# Editing a minibinder against a HicB family antitoxin

The target, a type II toxin-antitoxin system HicB family antitoxin from a Chloroflexota bacterium (possibly one domain of it): MKRSLDDYLSLRYEFHVIPDPDGLPAYVVLFPDLPGCLTQVERLDEVIPMAEDVRRLWLETAYEQGLEIPLPGSQAAAQLAST

The starting binder, 94 residues long: SEEEAEEVLKELEFILGRLRRMMNRADEEFGGKDKRLKVLMKVLKAISRLFRRARREFEEGEGPIEEELEVLEEIVEIFQLMFEVFLRRMRENN

Modelled complex:
């Protein structure tokens, strides 16, 4: 099955916002279903725009380079099955 | 092994240092011309923080776990690819 880049860009991928464990004013934003798709922000109001930007950059890069692009929920489903 | 983990950490430190220098040059050349550069800069900041945590854990004798290093290596590899593709596109359009 072949999806277009626009198809992938329209999929809804969850992301997690993780405060710095050492108390610094920083948050890691990461996409559990997209390996290596993460970024850092310093303010909570930057989360949504930066998550959108890094997701788009990751998907565009993976699509152009022919990398496998996991579907939403693929990592969560795998975790549930192993527990 | 502890020896293998130390080698991975040294290699990652070298790679991240090179990536930071490349990012500084990219910022001088393309700063303000494309918002994707700022995204990549923030990604590199996140990776650097993860690396420093892993190195601190190793120096304290508590880790990192081999699985944690494998994840970190994968993250760095993907970042390198995103950064290389970005740079290629910027130079082709100029």
């Amino acid at each position: 099955m072949k999806r277009s880049l626009d198809d992938y860009l329209s999929l809804r991928y969850e992301f997690h916002v993780i405060p710095d464990p050492d108390g610094l004013p920083a948050y890691v934003v990461l996409f559990p279903d997209l390996p290596g798709c993460l970024t850092q922000v310093e303010r909570l109001d930057e989360v949504i725009p930066m998550a959108e930007d890094v997701r788009r950059l990751w998907l565009e890069t993976a699509y152009e380079q022919g990398l496998e692009i996991p579907l939403p929920g693929s990592q969560a489903a795998a975790q549930l099955a192993s527990t | 092994s502890e020896e293998e983990a130390e080698e991975v950490l040294k290699e990652l430190e070298f790679i991240l240092g090179r990536l930071r220098r490349m990012m500084n040059r990219a910022d001088e050349e393309f700063g303000g011309k494309d918002k994707r550069l700022k995204v990549l800069m923030k990604v590199l900041k996140a990776i650097s923080r993860l690396f420093r945590r892993a190195r601190r854990e190793f120096e304290e004798g508590e880790g990192p776990i081999e699985e944690e290093l494998e994840v970190l290596e994968e993250i760095v590899e993907i970042f390198q690819l995103m950064f290389e593709v970005f740079l290629r596109r910027m130079r082709e359009n100029n």

The site combines a helical face of the target (M50 to Q65), strand residues V28 and L38 to Q40, and loops including D20 to D22, P35 and G36. The binder meets it with helix 2 (interface positions 35 to 56) and helix 3 (74 to 89).

The structures are models, and every call on whether edits tighten, loosen or maintain binding comes from computation, not measurement. Each candidate is built on and compared with the template, the best design so far. Edited residues always belong to the binder, and the residues they touch to the target.

## Helix 3 and its surroundings

What does R53→H + I78→Q + M82→Q do? R53 rests on target P21, I78 on G36, and M82 on L57, W58 and T61.

Prediction: The candidate is expected to bind more weakly. H53 adds a hydrogen bond to target D22, but Q78 only grazes the surface, Q82 loses L57, and binder K35 and K42 lose their salt bridges. Polar glutamine may suit the largely hydrophobic patch at L57 less well than methionine.

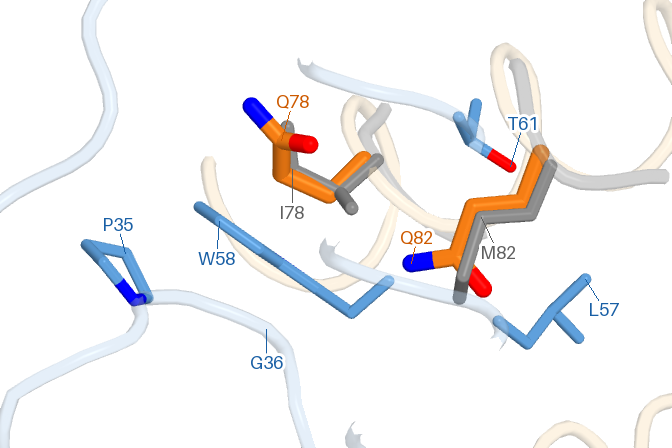
M82→Q and I78→Q near target G36, L57 and W58, with old side chains gray, new ones orange and target residues blue. Throughout, dashed lines are the polar contacts of just the one model drawn; only those that persist from model to model count as bonds in the text.

How does R25→E + K42→S + R89→A fare? R25, in helix 1, has no steady target contact. K42 pairs with target E42 and touches M50, while R89 pairs with E64.

Prediction: These edits are predicted to strengthen binding, and all three enter the template. S42 keeps M50, E25 and A89 make no lasting contact, and binder V39 gains target L57. Two salt bridges disappear, so they seem dispensable, though the contacts do not clearly explain the gain.

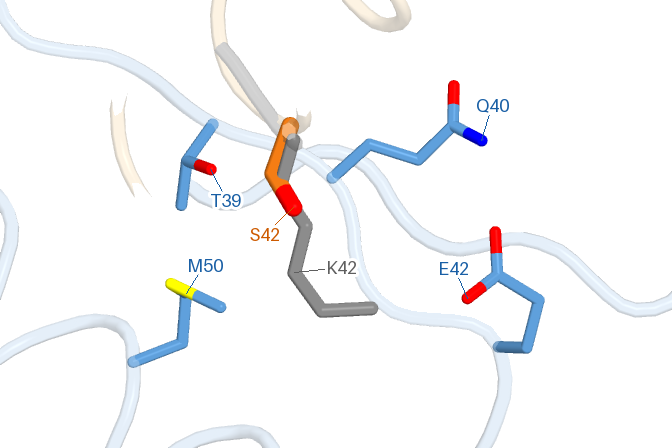
K42→S beside target T39, Q40, E42 and M50.

What follows from S42→A + I78→Q + L81→A? S42 touches target M50, I78 touches G36, and L81 lies against T61, Q65 and L67.

Prediction: Binding is predicted to weaken sharply. All three new residues make only glancing contacts. Alanine at 81 is probably too short to fill the space leucine occupies.

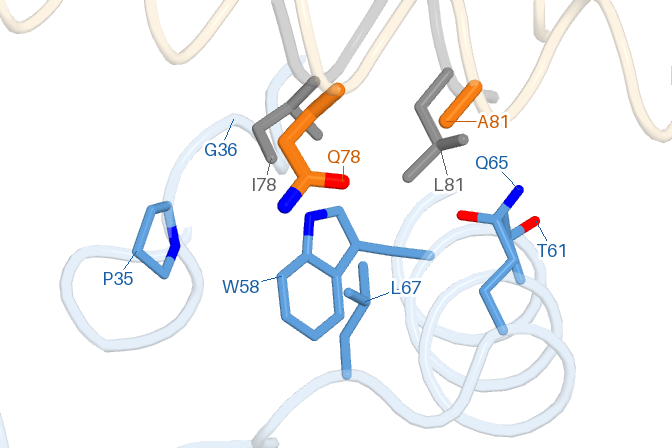
I78→Q and L81→A near target G36, W58, T61, Q65 and L67.

Does L40→I + R53→Y + M82→Y help or hurt? L40 contacts target L57, R53 contacts P21, and M82 spans L57, W58 and T61.

Prediction: It is expected to hurt. I40 keeps L57, and Y53 keeps P21 while hydrogen-bonding to D20. Y82 reaches A62 and L67 but leaves L57, and binder L81 loses target Q65. The rigid ring may crowd a spot that flexible methionine fits.

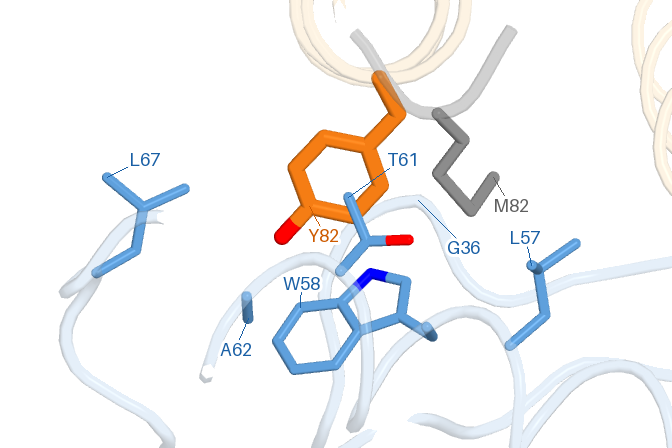
M82→Y among target L57, W58, T61, A62 and L67.

What about L50→F + R56→Q + L81→D? L50 brushes target L38, R56 forms a salt bridge with D22, and L81 covers T61, Q65 and L67.

Prediction: A large loss of binding is expected. F50 settles on V28 and L38, but Q56 loses D22 and D81 scarcely reaches T61. Putting a short, charged side chain in place of leucine's nonpolar packing is a likely cost.

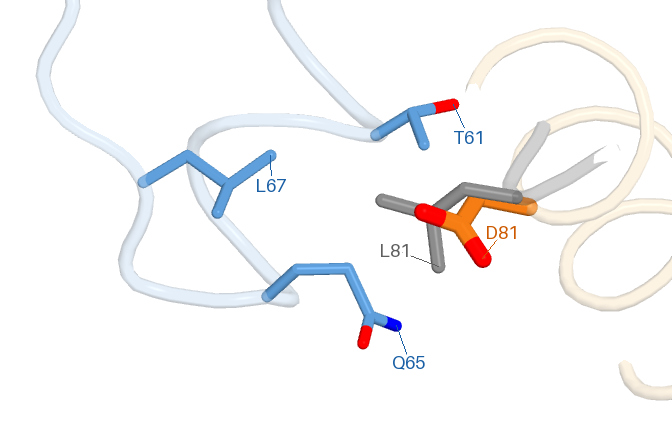
L81→D facing target T61, Q65 and L67.

How does S42→A + E74→L + M82→Q compare? S42 sits on target M50, E74 skims P35, and M82 meets L57, W58 and T61.

Prediction: The set is predicted to weaken binding. A42 and L74 roughly reproduce the old contacts, whereas Q82 retains only T61. The loss of hydrophobic contact with L57 and W58 is the most visible explanation.

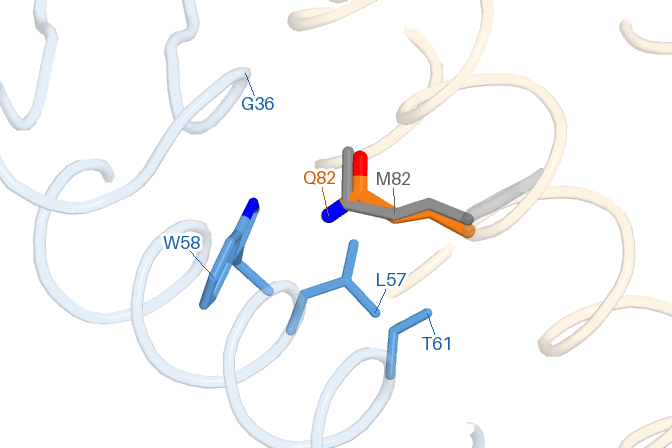
M82→Q beside target L57, W58 and T61.

## Helix 2 and the target's strands

What happens with R36→E + V43→A + E67→A? R36 lies on target L57 and V43 on T39, while binder E67 makes no steady target contact.

Prediction: Weaker binding is expected. E36 sits near target E60, where like charges may repel. A43 keeps T39 and adds a backbone hydrogen bond to it, and A67 stays uninvolved. Binder V39 loses target L57, and binder A46 loses target L38 and T39.

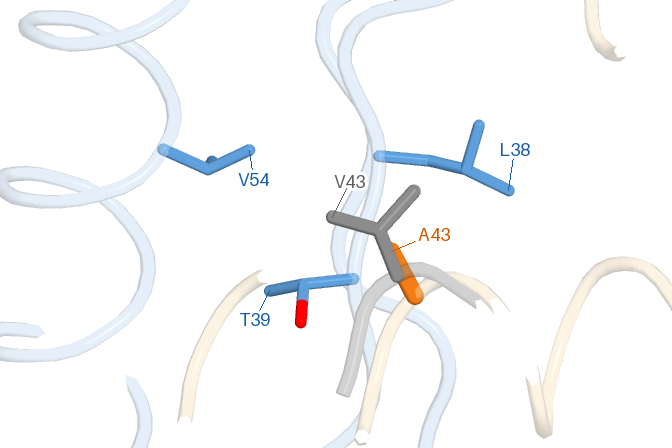
V43→A near target L38, T39 and V54.

Where does S42→R + R49→Q + L81→I lead? S42 touches target M50, R49 forms a salt bridge with D20 and a hydrogen bond with Q40, and L81 meets T61, Q65 and L67.

Prediction: Binding is predicted to stay about the same, so the template stands. R42 keeps M50, pairs with E46 and hydrogen-bonds to the Q40 backbone. Q49 loses both polar links, and I81 holds only L67. Gains and losses may cancel.

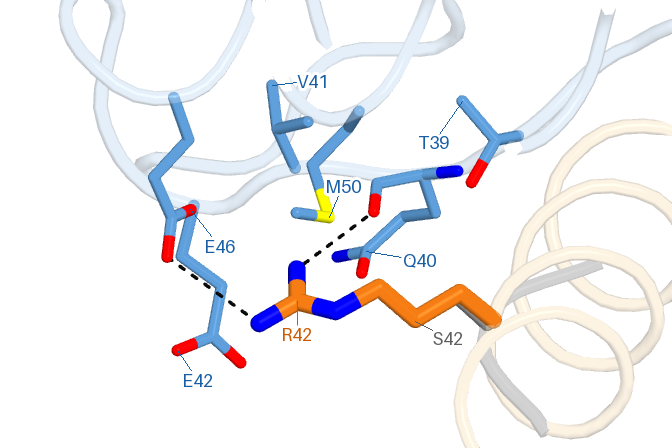
S42→R near target Q40, E46 and M50.

What is the effect of K45→I + A46→R + R56→Y? K45 grazes target Q40, A46 sits on L38, T39 and Q40, and R56 pairs with D22.

Prediction: Little change is expected, and the edits are not kept. I45 rests on Q40, and Y56 loses D22. R46 bonds to D20 and Q40 while binder R49 gives up those same links, so one arginine appears to stand in for the other.

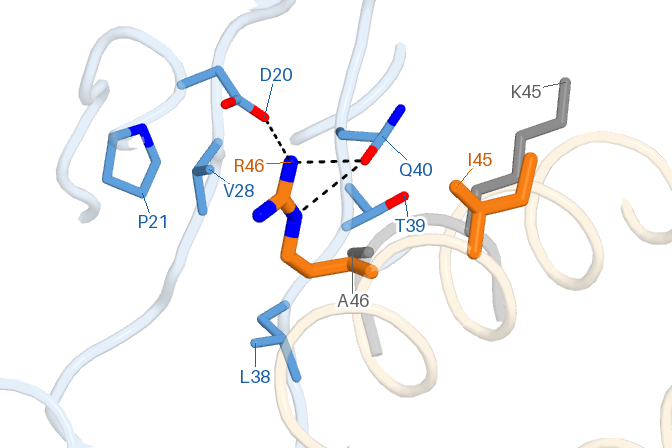
A46→R and K45→I near target D20, V28, L38 and Q40.

How does K45→Q + L81→H + V85→H turn out? K45 is at the edge of target Q40, L81 contacts T61, Q65 and L67, and V85 contacts T61 and Q65.

Prediction: The combination is expected to hurt. Q45 hydrogen-bonds to Q40 and H85 to E64, but neither histidine packs against T61, and binder R49 loses its hydrogen bond to Q40. The new polar links probably fail to repay the lost nonpolar packing.

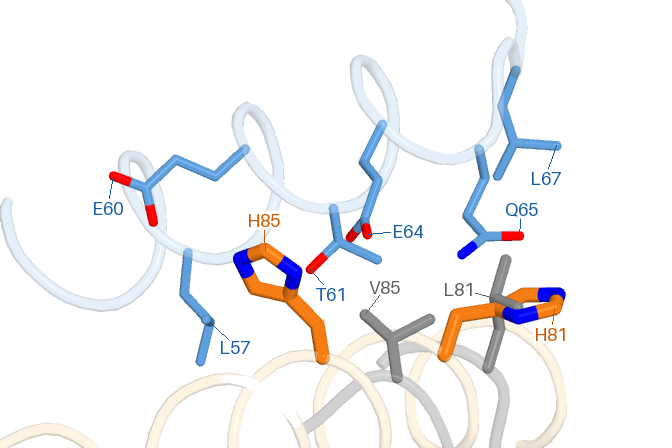
V85→H and L81→H opposite target T61, E64, Q65 and L67.

What does K45→M + A46→L + M82→I do? K45 skims target Q40, A46 lies over L38 to Q40, and M82 touches L57, W58 and T61.

Prediction: This candidate is predicted to bind less well. M45 remains peripheral and L46 adds V28, but I82 loses L57 and binder I78 leaves target G36. Shorter, branched isoleucine may lack methionine's reach.

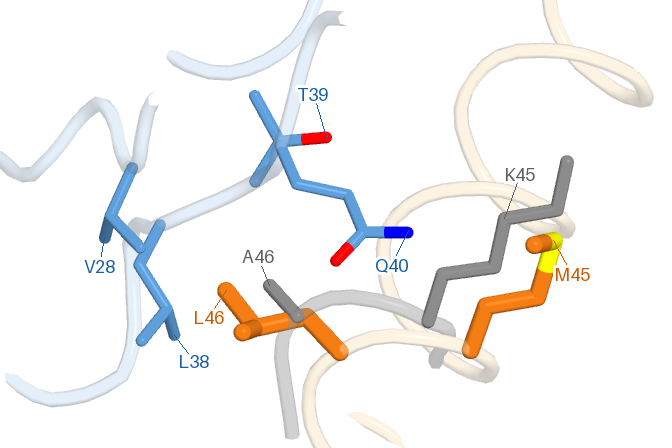
A46→L and K45→M over target V28, L38, T39 and Q40.

What comes of R36→L + L50→F + E74→L? R36 rests on target L57, while L50 and E74 only brush L38 and P35, respectively.

Prediction: Much weaker binding is expected. L36 keeps L57, L74 stays marginal, and F50 again meets V28 and L38. As with the earlier F50, binder A46 loses target Q40, so the ring may push helix 2 out of place. Binder V39 and I78 also lose contacts.

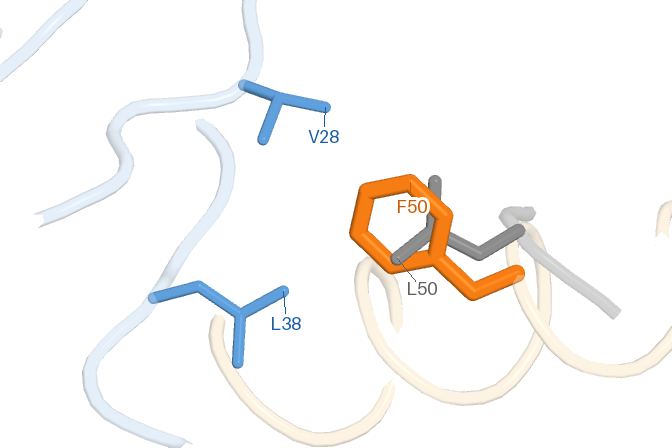
L50→F against target V28 and L38.

## The target's helical face and flanking loops

How does V39→Y + R53→V + E74→I fare? V39 nestles among target M50, D53, V54 and L57, R53 touches P21, and E74 grazes P35.

Prediction: The edits are predicted to weaken binding greatly. Y39 hydrogen-bonds to D53 but loses V54 and L57, V53 has no steady contact, and I74 remains marginal. Several helix 3 contacts also go. Tyrosine may be too large for valine's niche.

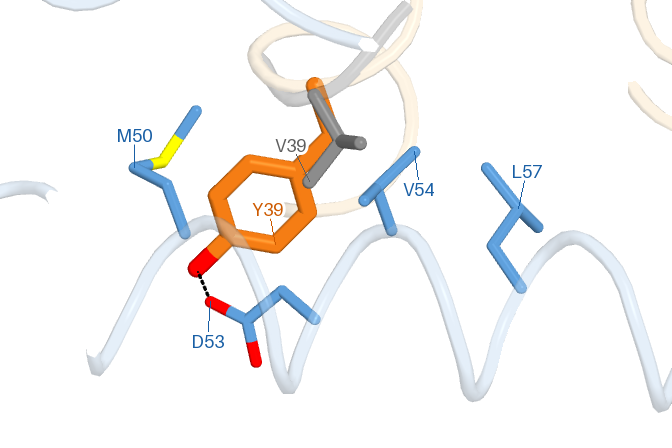
V39→Y among target M50, D53, V54 and L57.

What about V39→H + I75→H + V85→H? V39 contacts target M50, D53, V54 and L57, I75 now only skims G36 and L38, and V85 lies on T61 and Q65.

Prediction: This is expected to hurt badly. The binder shifts on the target, with H39 keeping only L57 and H85 only Q65, although H75 reaches L30 and hydrogen-bonds to the G36 backbone. Polar rings probably fit poorly where the compact valines sit.

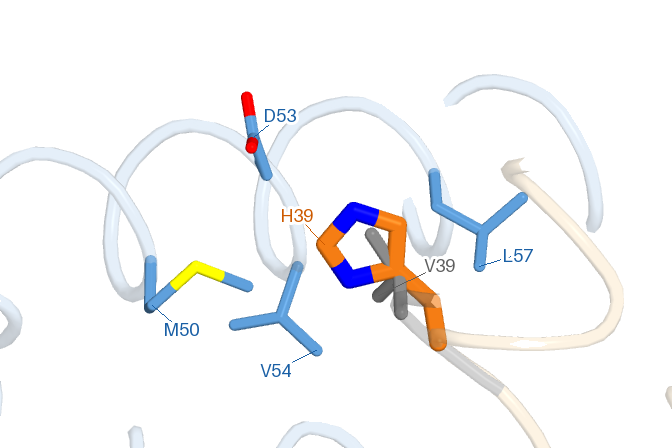
V39→H near target M50, D53, V54 and L57.

Does R36→A + K45→E + M82→L help or hurt? R36 leans on target L57, K45 brushes Q40, and M82 covers L57, W58 and T61.

Prediction: Predicted binding falls steeply. E45 packs against Q40, but A36 hardly reaches L57 and L82 keeps only T61. Two contacts with L57 fade together, and at 82 shape seems to matter as well as hydrophobicity.

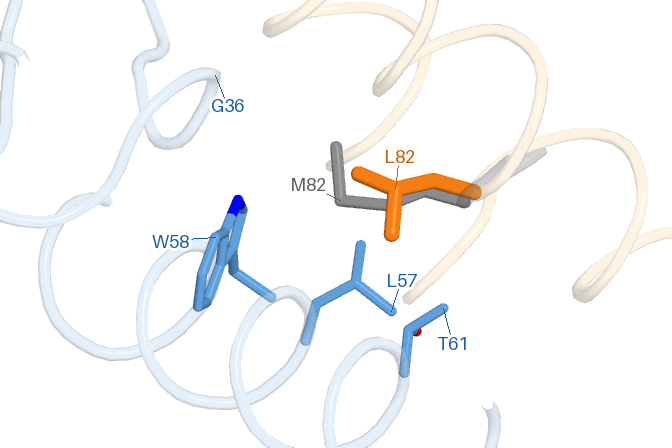
M82→L beside target L57, W58 and T61.

What follows from R49→H + I78→L + L81→V? R49 bonds to target D20 and Q40, I78 touches G36, and L81 meets T61, Q65 and L67.

Prediction: Binding is expected to weaken. L78 adds W58, but H49 loses both polar links and V81 keeps only Q65. Unlike the R49→Q candidate, this one gains no salt bridge elsewhere, which may explain the difference.

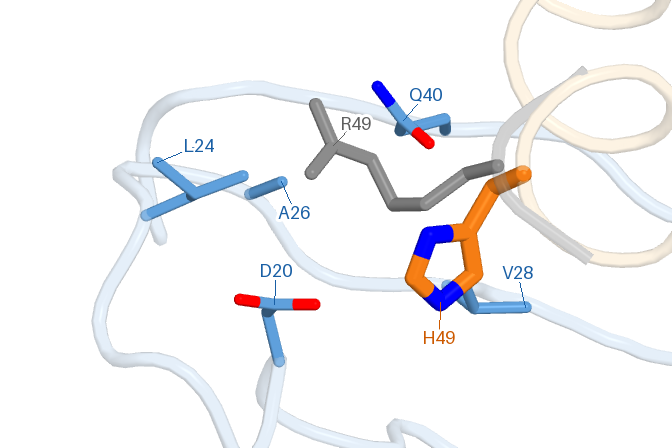
R49→H near target D20, V28 and Q40.

How does V39→A + L40→M + E74→Y compare? V39 touches target M50, D53, V54 and L57, L40 also touches L57, and E74 skims P35.

Prediction: A marked weakening is predicted. Y74 rests on P35, but A39 and M40 make only faint contacts, and binder V85 loses target T61 and Q65. Alanine likely underfills the niche that the larger rings also fit poorly.

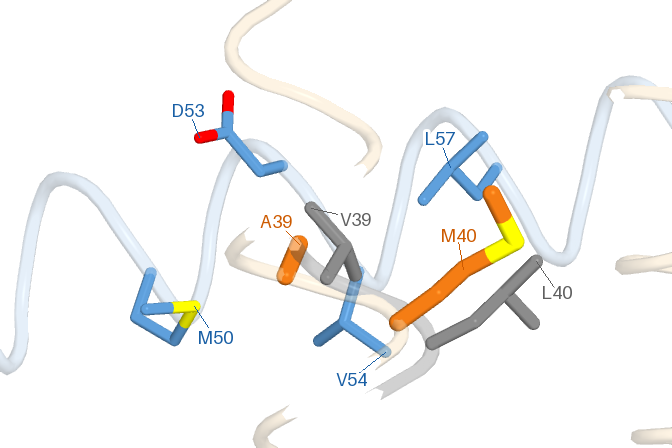
V39→A and L40→M facing target M50, D53, V54 and L57.

What happens with R36→P + S42→T + R53→Q? The old residues contact target L57, M50 and P21, respectively.

Prediction: The candidate is expected to bind far more weakly. P36 has no steady contact, T42 trades M50 for a hydrogen bond to T39, and Q53 leaves P21. Proline lacks a backbone hydrogen-bond donor and may also distort helix 2.

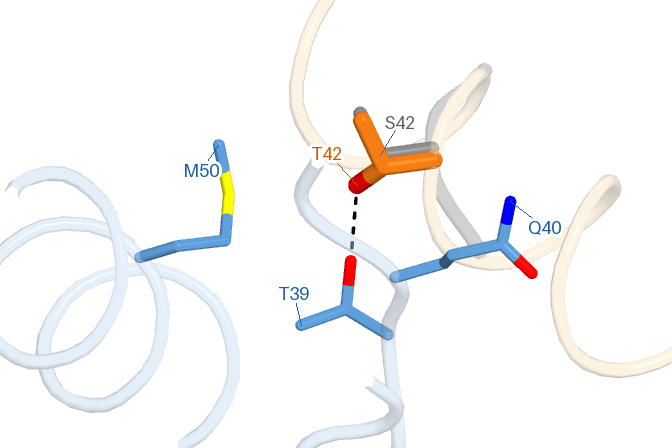
S42→T beside target T39, Q40 and M50.

What does R53→H + I75→L + I78→Q do? R53 rests on target P21, I75 grazes G36 and L38, and I78 touches G36.

Prediction: These edits are predicted to strengthen binding, and all three join the template. H53 keeps P21 and hydrogen-bonds to D22, L75 packs against G36 and L38, and Q78 against G36 and W58. H53 and Q78 also appear in the first candidate, so leucine's closer fit and the retained M82 may matter, although the templates differ and no edit is isolated.

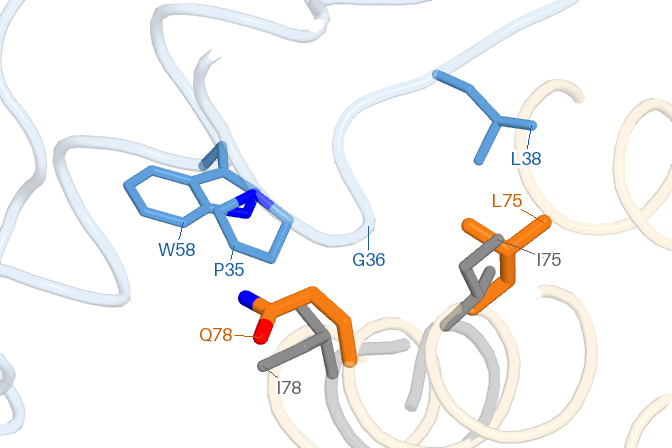
I78→Q and I75→L near target P35, G36, L38 and W58.

## What the target wants from a binder

The best design carries R25→E + K42→S + R53→H + I75→L + I78→Q + R89→A. It is predicted to bind far better than the start, with a confidently modelled interface.

Its sequence: SEEEAEEVLKELEFILGRLRRMMNEADEEFGGKDKRLKVLMSVLKAISRLFRHARREFEEGEGPIEEELEVLEELVEQFQLMFEVFLRAMRENN

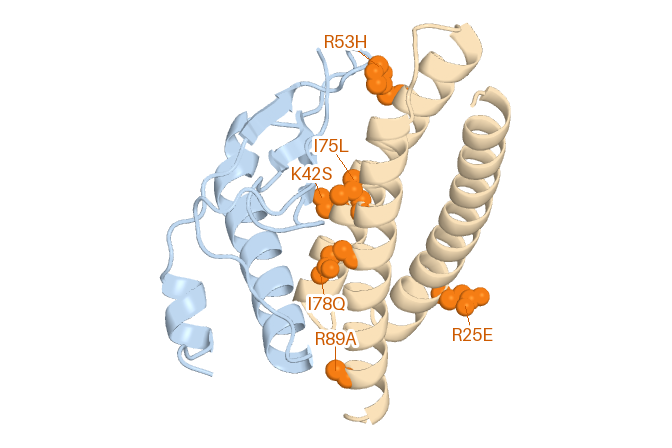
The final complex, with the target pale blue, the binder pale orange and side chains that differ from the start as orange spheres.

Because edits come in threes, the preferences at single positions are inferences. On the target's helical face, the predictions favor closely fitted nonpolar side chains: binder V39 against V54 and L57, L40 against L57, M82 across L57, W58 and T61, and L81 and V85 against T61 and Q65. Every candidate replacing binder R36, V39, M82 or V85 is predicted to bind more weakly. At 81, only isoleucine appears in a candidate that holds level.

Along the target's strands and loops, the predictions favor small S42 and A46 in the binder, although arginine at either appears tolerable. They also favor an arginine reaching target D20 and Q40, as binder R49 does, with H53 and R56 beside target D22, and L75 and Q78 over target G36. Salt bridges to target E42 and E64 appear unnecessary.

The predictions argue against rings or alanine at binder 39, phenylalanine at 50, histidine at 85, short or polar residues at 81, and proline or an acidic residue at 36. None of the candidates with a hydrophobic residue at 74 improves on the template.